Student: The target is the bacterial 3-hydroxyacyl-[acyl-carrier-protein] dehydratase FabZ.

Target sequence: MPGVLIVEAMAQTAGCLVVESLGKQSEGKLVYFMSIENARFRKPVVPGDQLIINVEKTRERGNVFKFDGKVYVEEVVVAEARFSAMIVDK

Starting minibinder: MTIPMTPEELIRIRKRIYDRIKGEPELDKKLKEIIKRIKEIVKNAKGVSILFLLNPSEAEKAGLSKKDAKELHKLFNEYMQITVEVFVEIKKEQ

Co-folded model of the target and the binder:
């Protein structure tokens, strides 16, 4: 499985987290990813794996958010990344 | 937030996102141009996970010029802004 697809999934999950956290206040806003740091792919993901994609907000200052993303297979971390993002009006 | 998913489901979700975008001609054109440009930039990066190239400082260490590393980061964000917005819409329908 390509690593970019795994990062894409973590970022998509972060988007859902923002919508859930803000509720109605998320309308008219978008998530701008400022940086992706400490990206690591520890094990290949193969057909038949069940991925558990976990994204947690670790910091919020004003409109800037930080998230930790981890992907598990059988309780072992197979991929991880840290995101910084800004929530902006549009 | 925790989402269970198979590798096959990730691929299907990406296809659903792209199919949804195809129904919006201006957005579809923009997405295709973004993907094309990303592919052009990373063509010269050897054997390395694209994730290192999406961090500008790591992209430079991997041999990309500062200009290309900065453009790649910008293009990745444009890609993610489009695809995440569509993904959130798909999730709301569920």
């Amino acid at each position: 499985m390509p690593g970019v697809l795994i990062v894409e999934a973590m970022a998509q999950t972060a988007g859902c987290l923002v919508v859930e956290s803000l509720g109605k206040q998320s309308e008219g806003k978008l998530v701008y990813f400022m940086s992706i740091e400490n990206a690591r792919f520890r094990k290949p993901v193969v057909p038949g794996d069940q991925l558990i994609i976990n994204v947690e907000k670790t910091r919020e200052r004003g409109n800037v958010f930080k998230f930790d993303g981890k992907v598990y297979v059988e309780e072992v971390v197979v991929a991880e990344a840290r995101f910084s993002a800004m929530i902006v009006d549009k | 937030m925790t989402i269970p998913m198979t590798p096959e489901e990730l691929i299907r979700i990406r296809k659903r996102i792209y199919d949804r975008i195809k129904g919006e001609p201006e957005l579809d054109k923009k997405l295709k141009e973004i993907i094309k440009r990303i592919k052009e930039i990373v063509k010269n990066a050897k054997g390395v996970s694209i994730l290192f190239l999406l961090n500008p400082s790591e992209a430079e260490k991997a041999g990309l010029s500062k200009k290309d590393a900065k453009e790649l980061h910008k293009l990745f964000n444009e890609y993610m802004q489009i695809t995440v917005e569509v993904f959130v819409e798909i999730k709301k329908e569920q």

Tutor: All structures here are computed predictions, and the outcomes come from assessing their interfaces, not from measurement.

Student: What happens when binder Asn55, in a loop, changes to Phe?

Tutor: The variant ranks about level with the starting design, which remains the parent sequence. Asn55 only grazes target Ile36, whereas the ring rests against target Glu37 and Ala39. That extra contact brings no evident benefit.

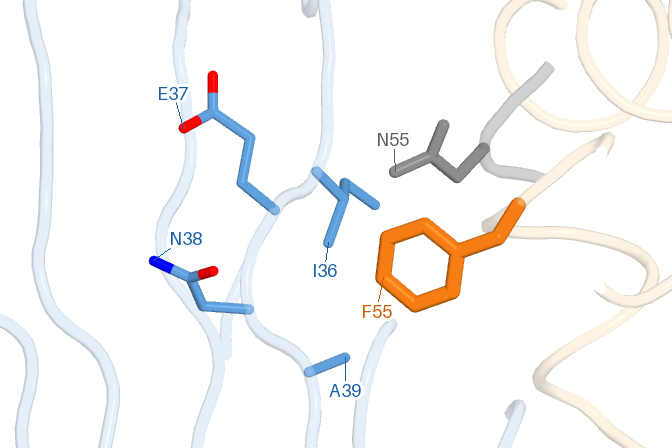
Asn55 to Phe beside target Ile36, Glu37, Asn38 and Ala39, with the old side chain gray, the new one orange and target residues blue. Throughout, dashed lines are the polar contacts of just the one model drawn; the discussion ignores those that don't recur across predictions.

Student: And Glu8 to Val, in the binder's first helix?

Tutor: The ranking holds steady, so the parent stays. Binder Glu8 skims target Pro47 and Gly48, and Val makes no lasting contact, so there seems little to lose.

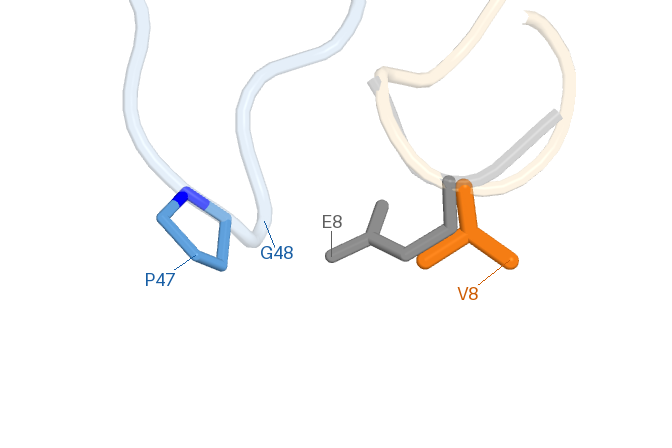
Binder Glu8 to Val near target Pro47 and Gly48.

Student: What about Arg14 to Gln in that helix, together with Leu51 to Gln in the third?

Tutor: The pair ranks much like the parent and is not kept. Gln14 preserves the packing on target Leu5 but gives up arginine's salt bridge to target Glu8. Leu51 lies against target Gly3, Val7 and Phe41, while polar Gln51 just brushes Phe41. New contacts may compensate: binder Leu54 meets target Ala39 and Phe41, and binder Lys92 hydrogen-bonds to the backbone of target Ser26.

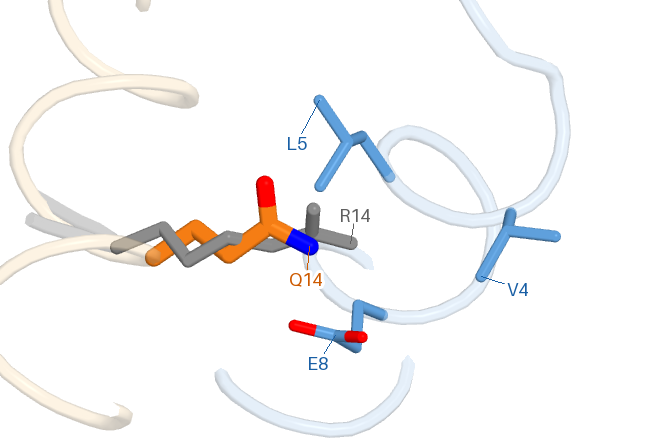
Arg14 to Gln with target Val4, Leu5 and Glu8.

Student: Suppose Arg14 goes to Val on its own?

Tutor: That replacement is predicted to diminish binding and is dropped. The complex has no reliable modelled arrangement, so Val's contacts are unknown. Since the Gln variant manages without the salt bridge, short, branched Val may lack the reach to target Leu5 or suit the helix poorly.

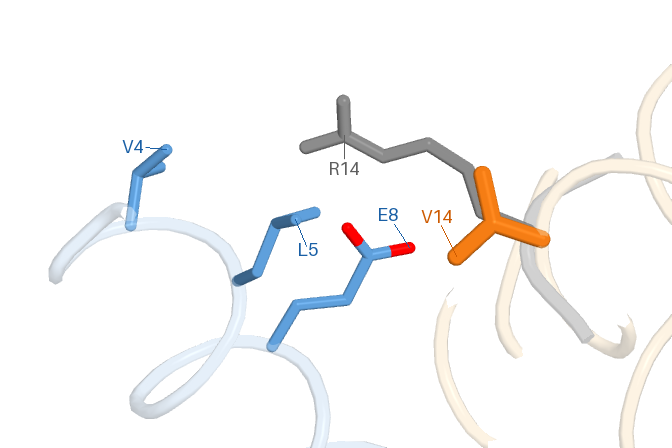
Arg14 to Val with target Val4, Leu5 and Glu8.

Student: How does Phe87 to Ala fare, in the fifth helix?

Tutor: It makes no real difference to the ranking, and Phe stays. The ring covers target Gln12 and Cys16, while Ala touches only Gln12. A large side chain appears dispensable here.

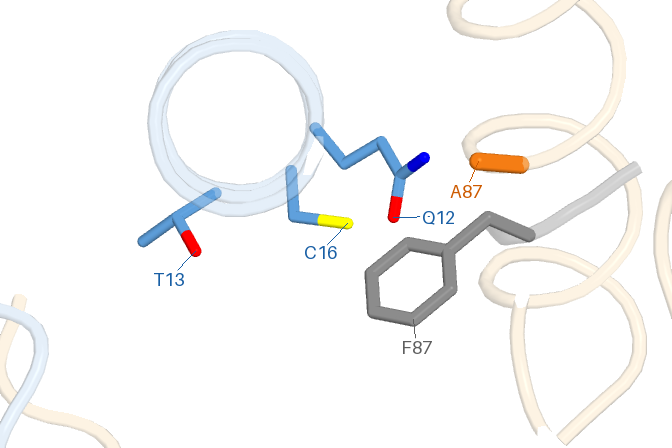
Phe87 to Ala beside target Gln12, Thr13 and Cys16.

Student: And Phe87 to Pro?

Tutor: This variant ranks lower and is set aside. Pro keeps no steady hold on the target, and binder Val84 also loses target Gln12. Because Ala is tolerated, the likely cause is proline's backbone, which cannot donate a helical hydrogen bond and may distort the helix.

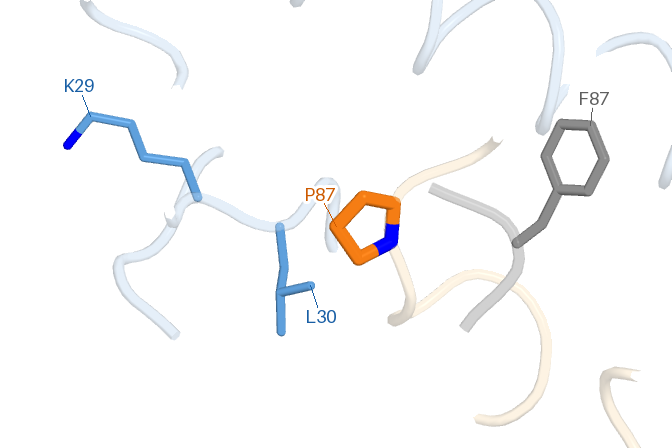
Phe87 to Pro with target Lys29 and Leu30, the old binder laid onto the new pose.

Student: What do Met80 to Leu and Gln81 to Asn do together in the same helix?

Tutor: They are predicted to boost binding, and this variant becomes the parent sequence. Leu80 retains methionine's packing on target Glu8 and adds target Ala11. Gln81 has only glancing contact with target Leu30, Val31 and Tyr32, whereas the shorter Asn settles against Tyr32. Both may fit more snugly, but neither can take the credit alone.

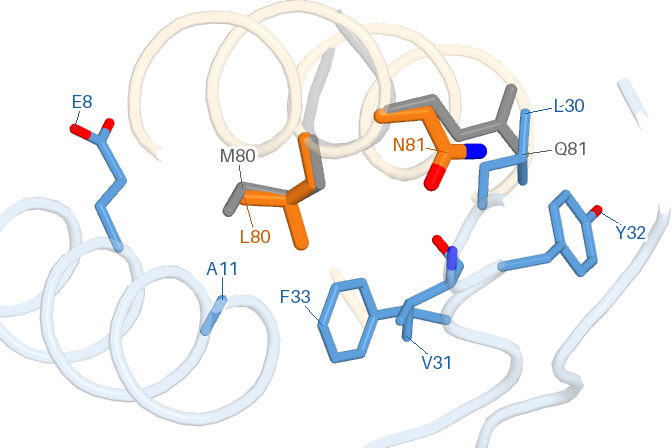
Met80 to Leu and Gln81 to Asn with target Glu8, Ala11 and Leu30 through Phe33.

Student: What about Thr2 to Trp, in the binder's strand, with Phe87 to Val?

Tutor: The combination ranks below the new parent and is discarded. Trp trades threonine's hydrogen bond to target Asn54 for packing on target Ile52, Asn54 and Tyr72. Val87 keeps target Cys16 but not Gln12. Binder Pro7 and Asn55 gain contacts, while binder Met1, Asn81 and Val84 lose target Glu20, Tyr32 and Ala11, respectively. The missing hydrogen bond could matter, as could valine's weak helix preference.

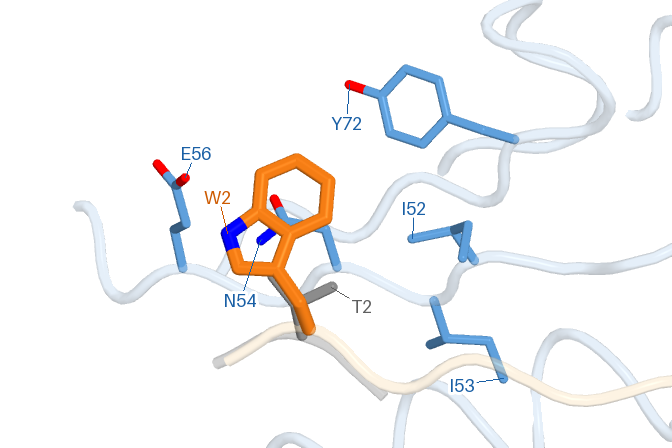
Thr2 to Trp with target Ile52, Ile53, Asn54, Glu56 and Tyr72.

Student: And Phe87 to Leu alone?

Tutor: Predicted binding is essentially unchanged, so the parent stands. Leu likewise touches target Cys16 without Gln12, and binder Asn81 and Val84 lose the same partners as before. Meanwhile binder Leu54 gains target Phe83, and binder Asn55 gains target Ser35 and Ile36. Those shared losses therefore probably don't explain the previous variant's decline.

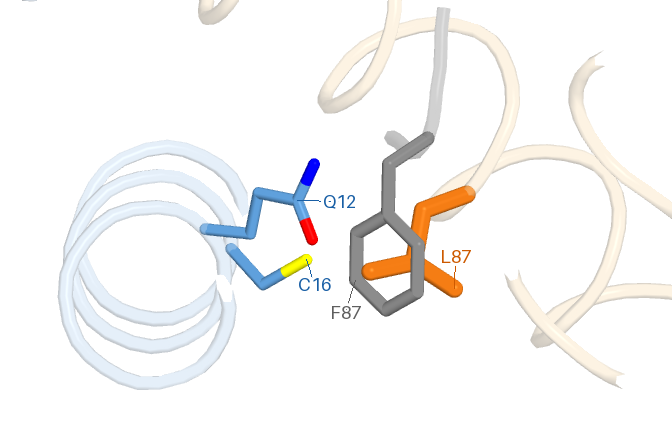
Phe87 to Leu beside target Gln12 and Cys16.

Student: Back in the first helix, what does Leu10 to Trp do?

Tutor: It ranks lower, and Leu is retained. Leu sits against target Met1 and Ala9, and Trp extends this to target Leu5 and Glu8. The contacts alone don't account for the drop, though the bulky ring may crowd the site.

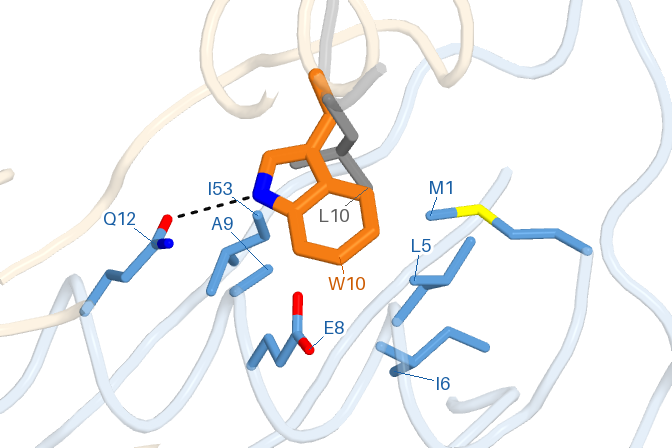
Leu10 to Trp among target Met1, Leu5, Glu8, Ala9 and neighboring residues.

Student: How about Leu53 to Lys, in the third helix?

Tutor: The variant ranks far lower and is abandoned. Leu53 has no stable target contact, yet with Lys the complex cannot be modelled with confidence. Lost contacts don't explain this. Perhaps Leu supports the binder's own fold in a way that a charged residue cannot.

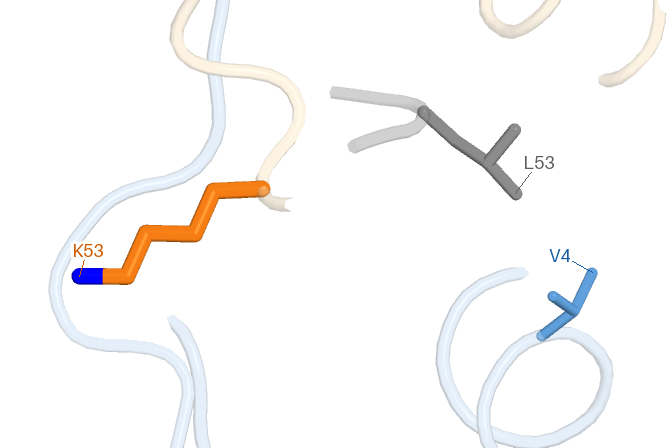
Leu53 to Lys near target Val4, the variant laid onto the earlier design's pose.

Student: And Ile50 to Val, in the same helix?

Tutor: The ranking hardly moves, so Ile stays. Both side chains nestle against target Val4 and Phe41, and Val also meets Gly3. This nonpolar patch seems to accept either.

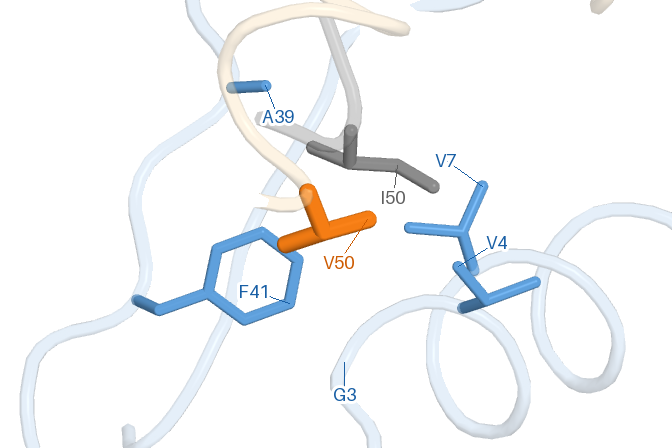
Ile50 to Val with target Gly3, Val4, Val7, Ala39 and Phe41.

Student: What comes of Tyr79 to Trp, in the fifth helix?

Tutor: It ranks alongside the parent and is not adopted. Trp loses tyrosine's hydrogen bond to target Glu8 but still leans on that residue. It also reaches target Val4, which binder Ile50 lets go. With a few contacts gained elsewhere, the exchange looks even.

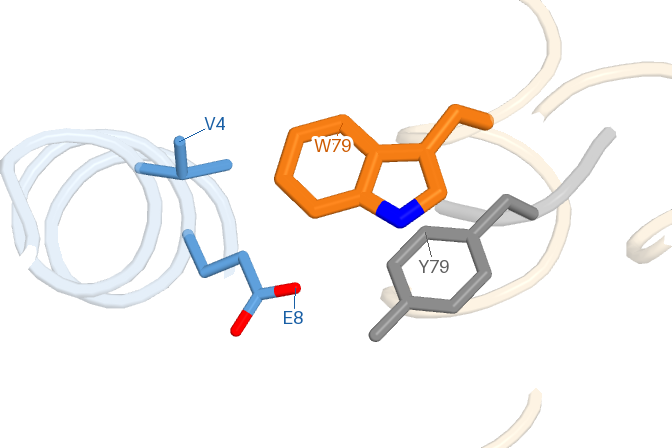
Tyr79 to Trp beside target Val4 and Glu8.

Student: What about Pro7 to Tyr, in the first helix?

Tutor: This is predicted to boost binding greatly, and it joins the parent sequence. Pro packs only against target Met1. Tyr keeps that, spreads over target Val45, Val46 and Pro47, and forms a backbone-to-backbone hydrogen bond with target Asp49. The ring plausibly suits this nonpolar loop, and replacing proline also frees a backbone NH for bonding. Binder Glu8 and Asn77 gain hydrogen bonds to the backbone of target Gly48 and Ser35, respectively.

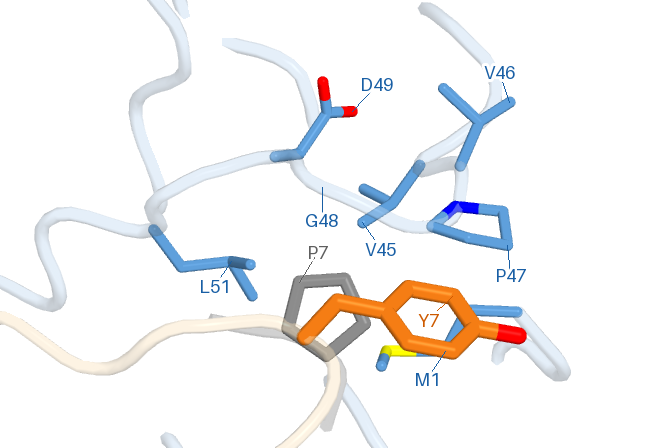
Pro7 to Tyr with target Met1, Leu51 and the loop from Val45 to Asp49.

Student: What if Ile50 to Val is paired with Leu54 to Gly, both in the third helix?

Tutor: The variant ranks about even with the updated parent, which stays. Val50 keeps target Val4 and swaps Phe41 for Gly3. Leu54 packs against target Val7, Ile36, Ala39 and Phe41, while Gly only skirts Ile36, Glu37 and Asn38. Neighbors may make up the loss, as binder Leu53 and Leu80 both reach target Ile36.

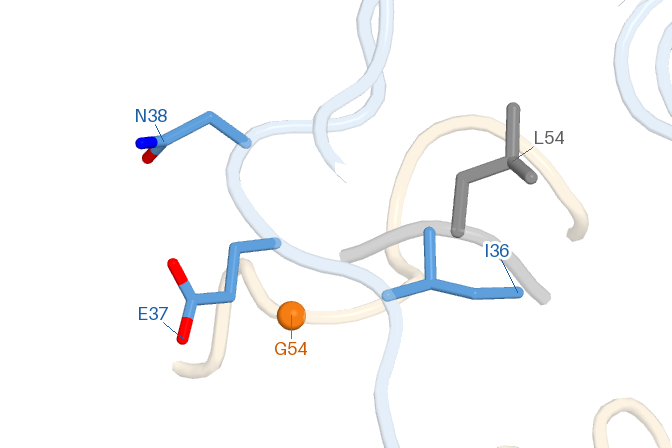
Leu54 to Gly with target Ile36, Glu37 and Asn38, the old binder laid onto the new pose.

Student: And Leu54 to Phe with Phe87 to Glu?

Tutor: Again the ranking is similar, and neither is carried forward. Phe54 keeps leucine's partners and adds target Val4, while Glu87 holds target Gln12 but loses Cys16. Binder Asn55 gains a hydrogen bond to the backbone of target Ala39. The replacements may each be neutral or may offset one another.

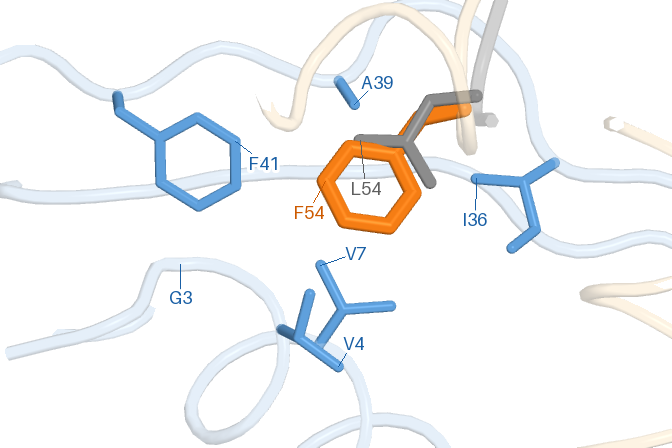
Leu54 to Phe with target Gly3, Val4, Val7, Ile36, Ala39 and Phe41.

Student: How does Asn77 to Ile turn out, in the fifth helix?

Tutor: It ranks higher and becomes the parent sequence. Asn lies along target Phe33, Met34 and Ser35, hydrogen-bonding to the Ser35 backbone. Ile gives up that bond, keeps the packing and adds target Ile36, while binder His73 loses Ser35. Nonpolar cover for this largely hydrophobic strand seems worth more than the hydrogen bond.

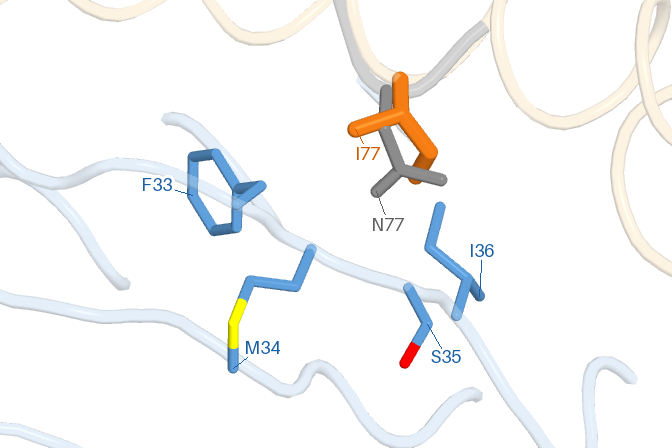
Asn77 to Ile along target Phe33, Met34, Ser35 and Ile36.

Student: Which design is best overall?

Tutor: That last variant, which ranks far above the start. It carries Pro7 to Tyr, Asn77 to Ile, Met80 to Leu and Gln81 to Asn.

Final sequence: MTIPMTYEELIRIRKRIYDRIKGEPELDKKLKEIIKRIKEIVKNAKGVSILFLLNPSEAEKAGLSKKDAKELHKLFIEYLNITVEVFVEIKKEQ

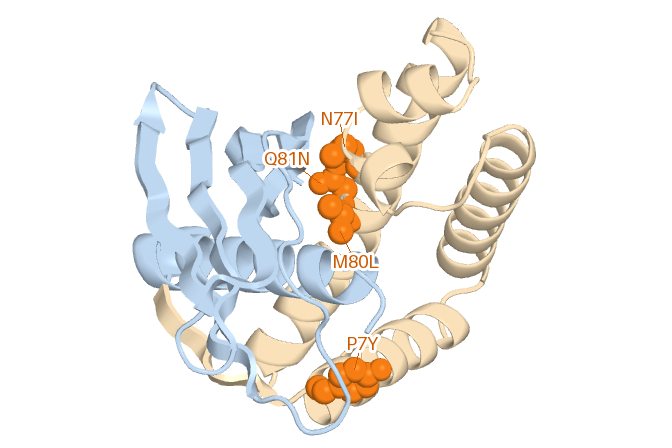
The whole final complex, with the target pale blue, the binder pale orange and side chains that differ from the start as orange spheres.

Student: So what does this target want from a binder?

Tutor: The predictions favor Tyr at binder position 7, against the target's Val45 to Asp49 loop, and hydrophobic Ile at 77, along target Phe33 to Ile36. They also favor Leu80 and Asn81 as a pair, facing target Ala11 and Tyr32.

In the modelled interface, the binder's opening strand pairs with target Leu51, Ile53 and Val55 through backbone hydrogen bonds. Binder Ile50, Leu51, Leu54 and Phe76 cover the nonpolar patch around target Val4, Val7, Ile36 and Phe41, although positions 50, 51 and 54 tolerate change in the variants tried. Position 87 accepts small or large side chains.

The predictions argue for keeping Leu at 10 and 53 and a long side chain at 14. They disfavor Trp10, Val14, Pro87, the pairing of Trp2 with Val87, and above all Lys53. Touching more of the target is not enough in itself, and even a residue with no steady target contact can matter.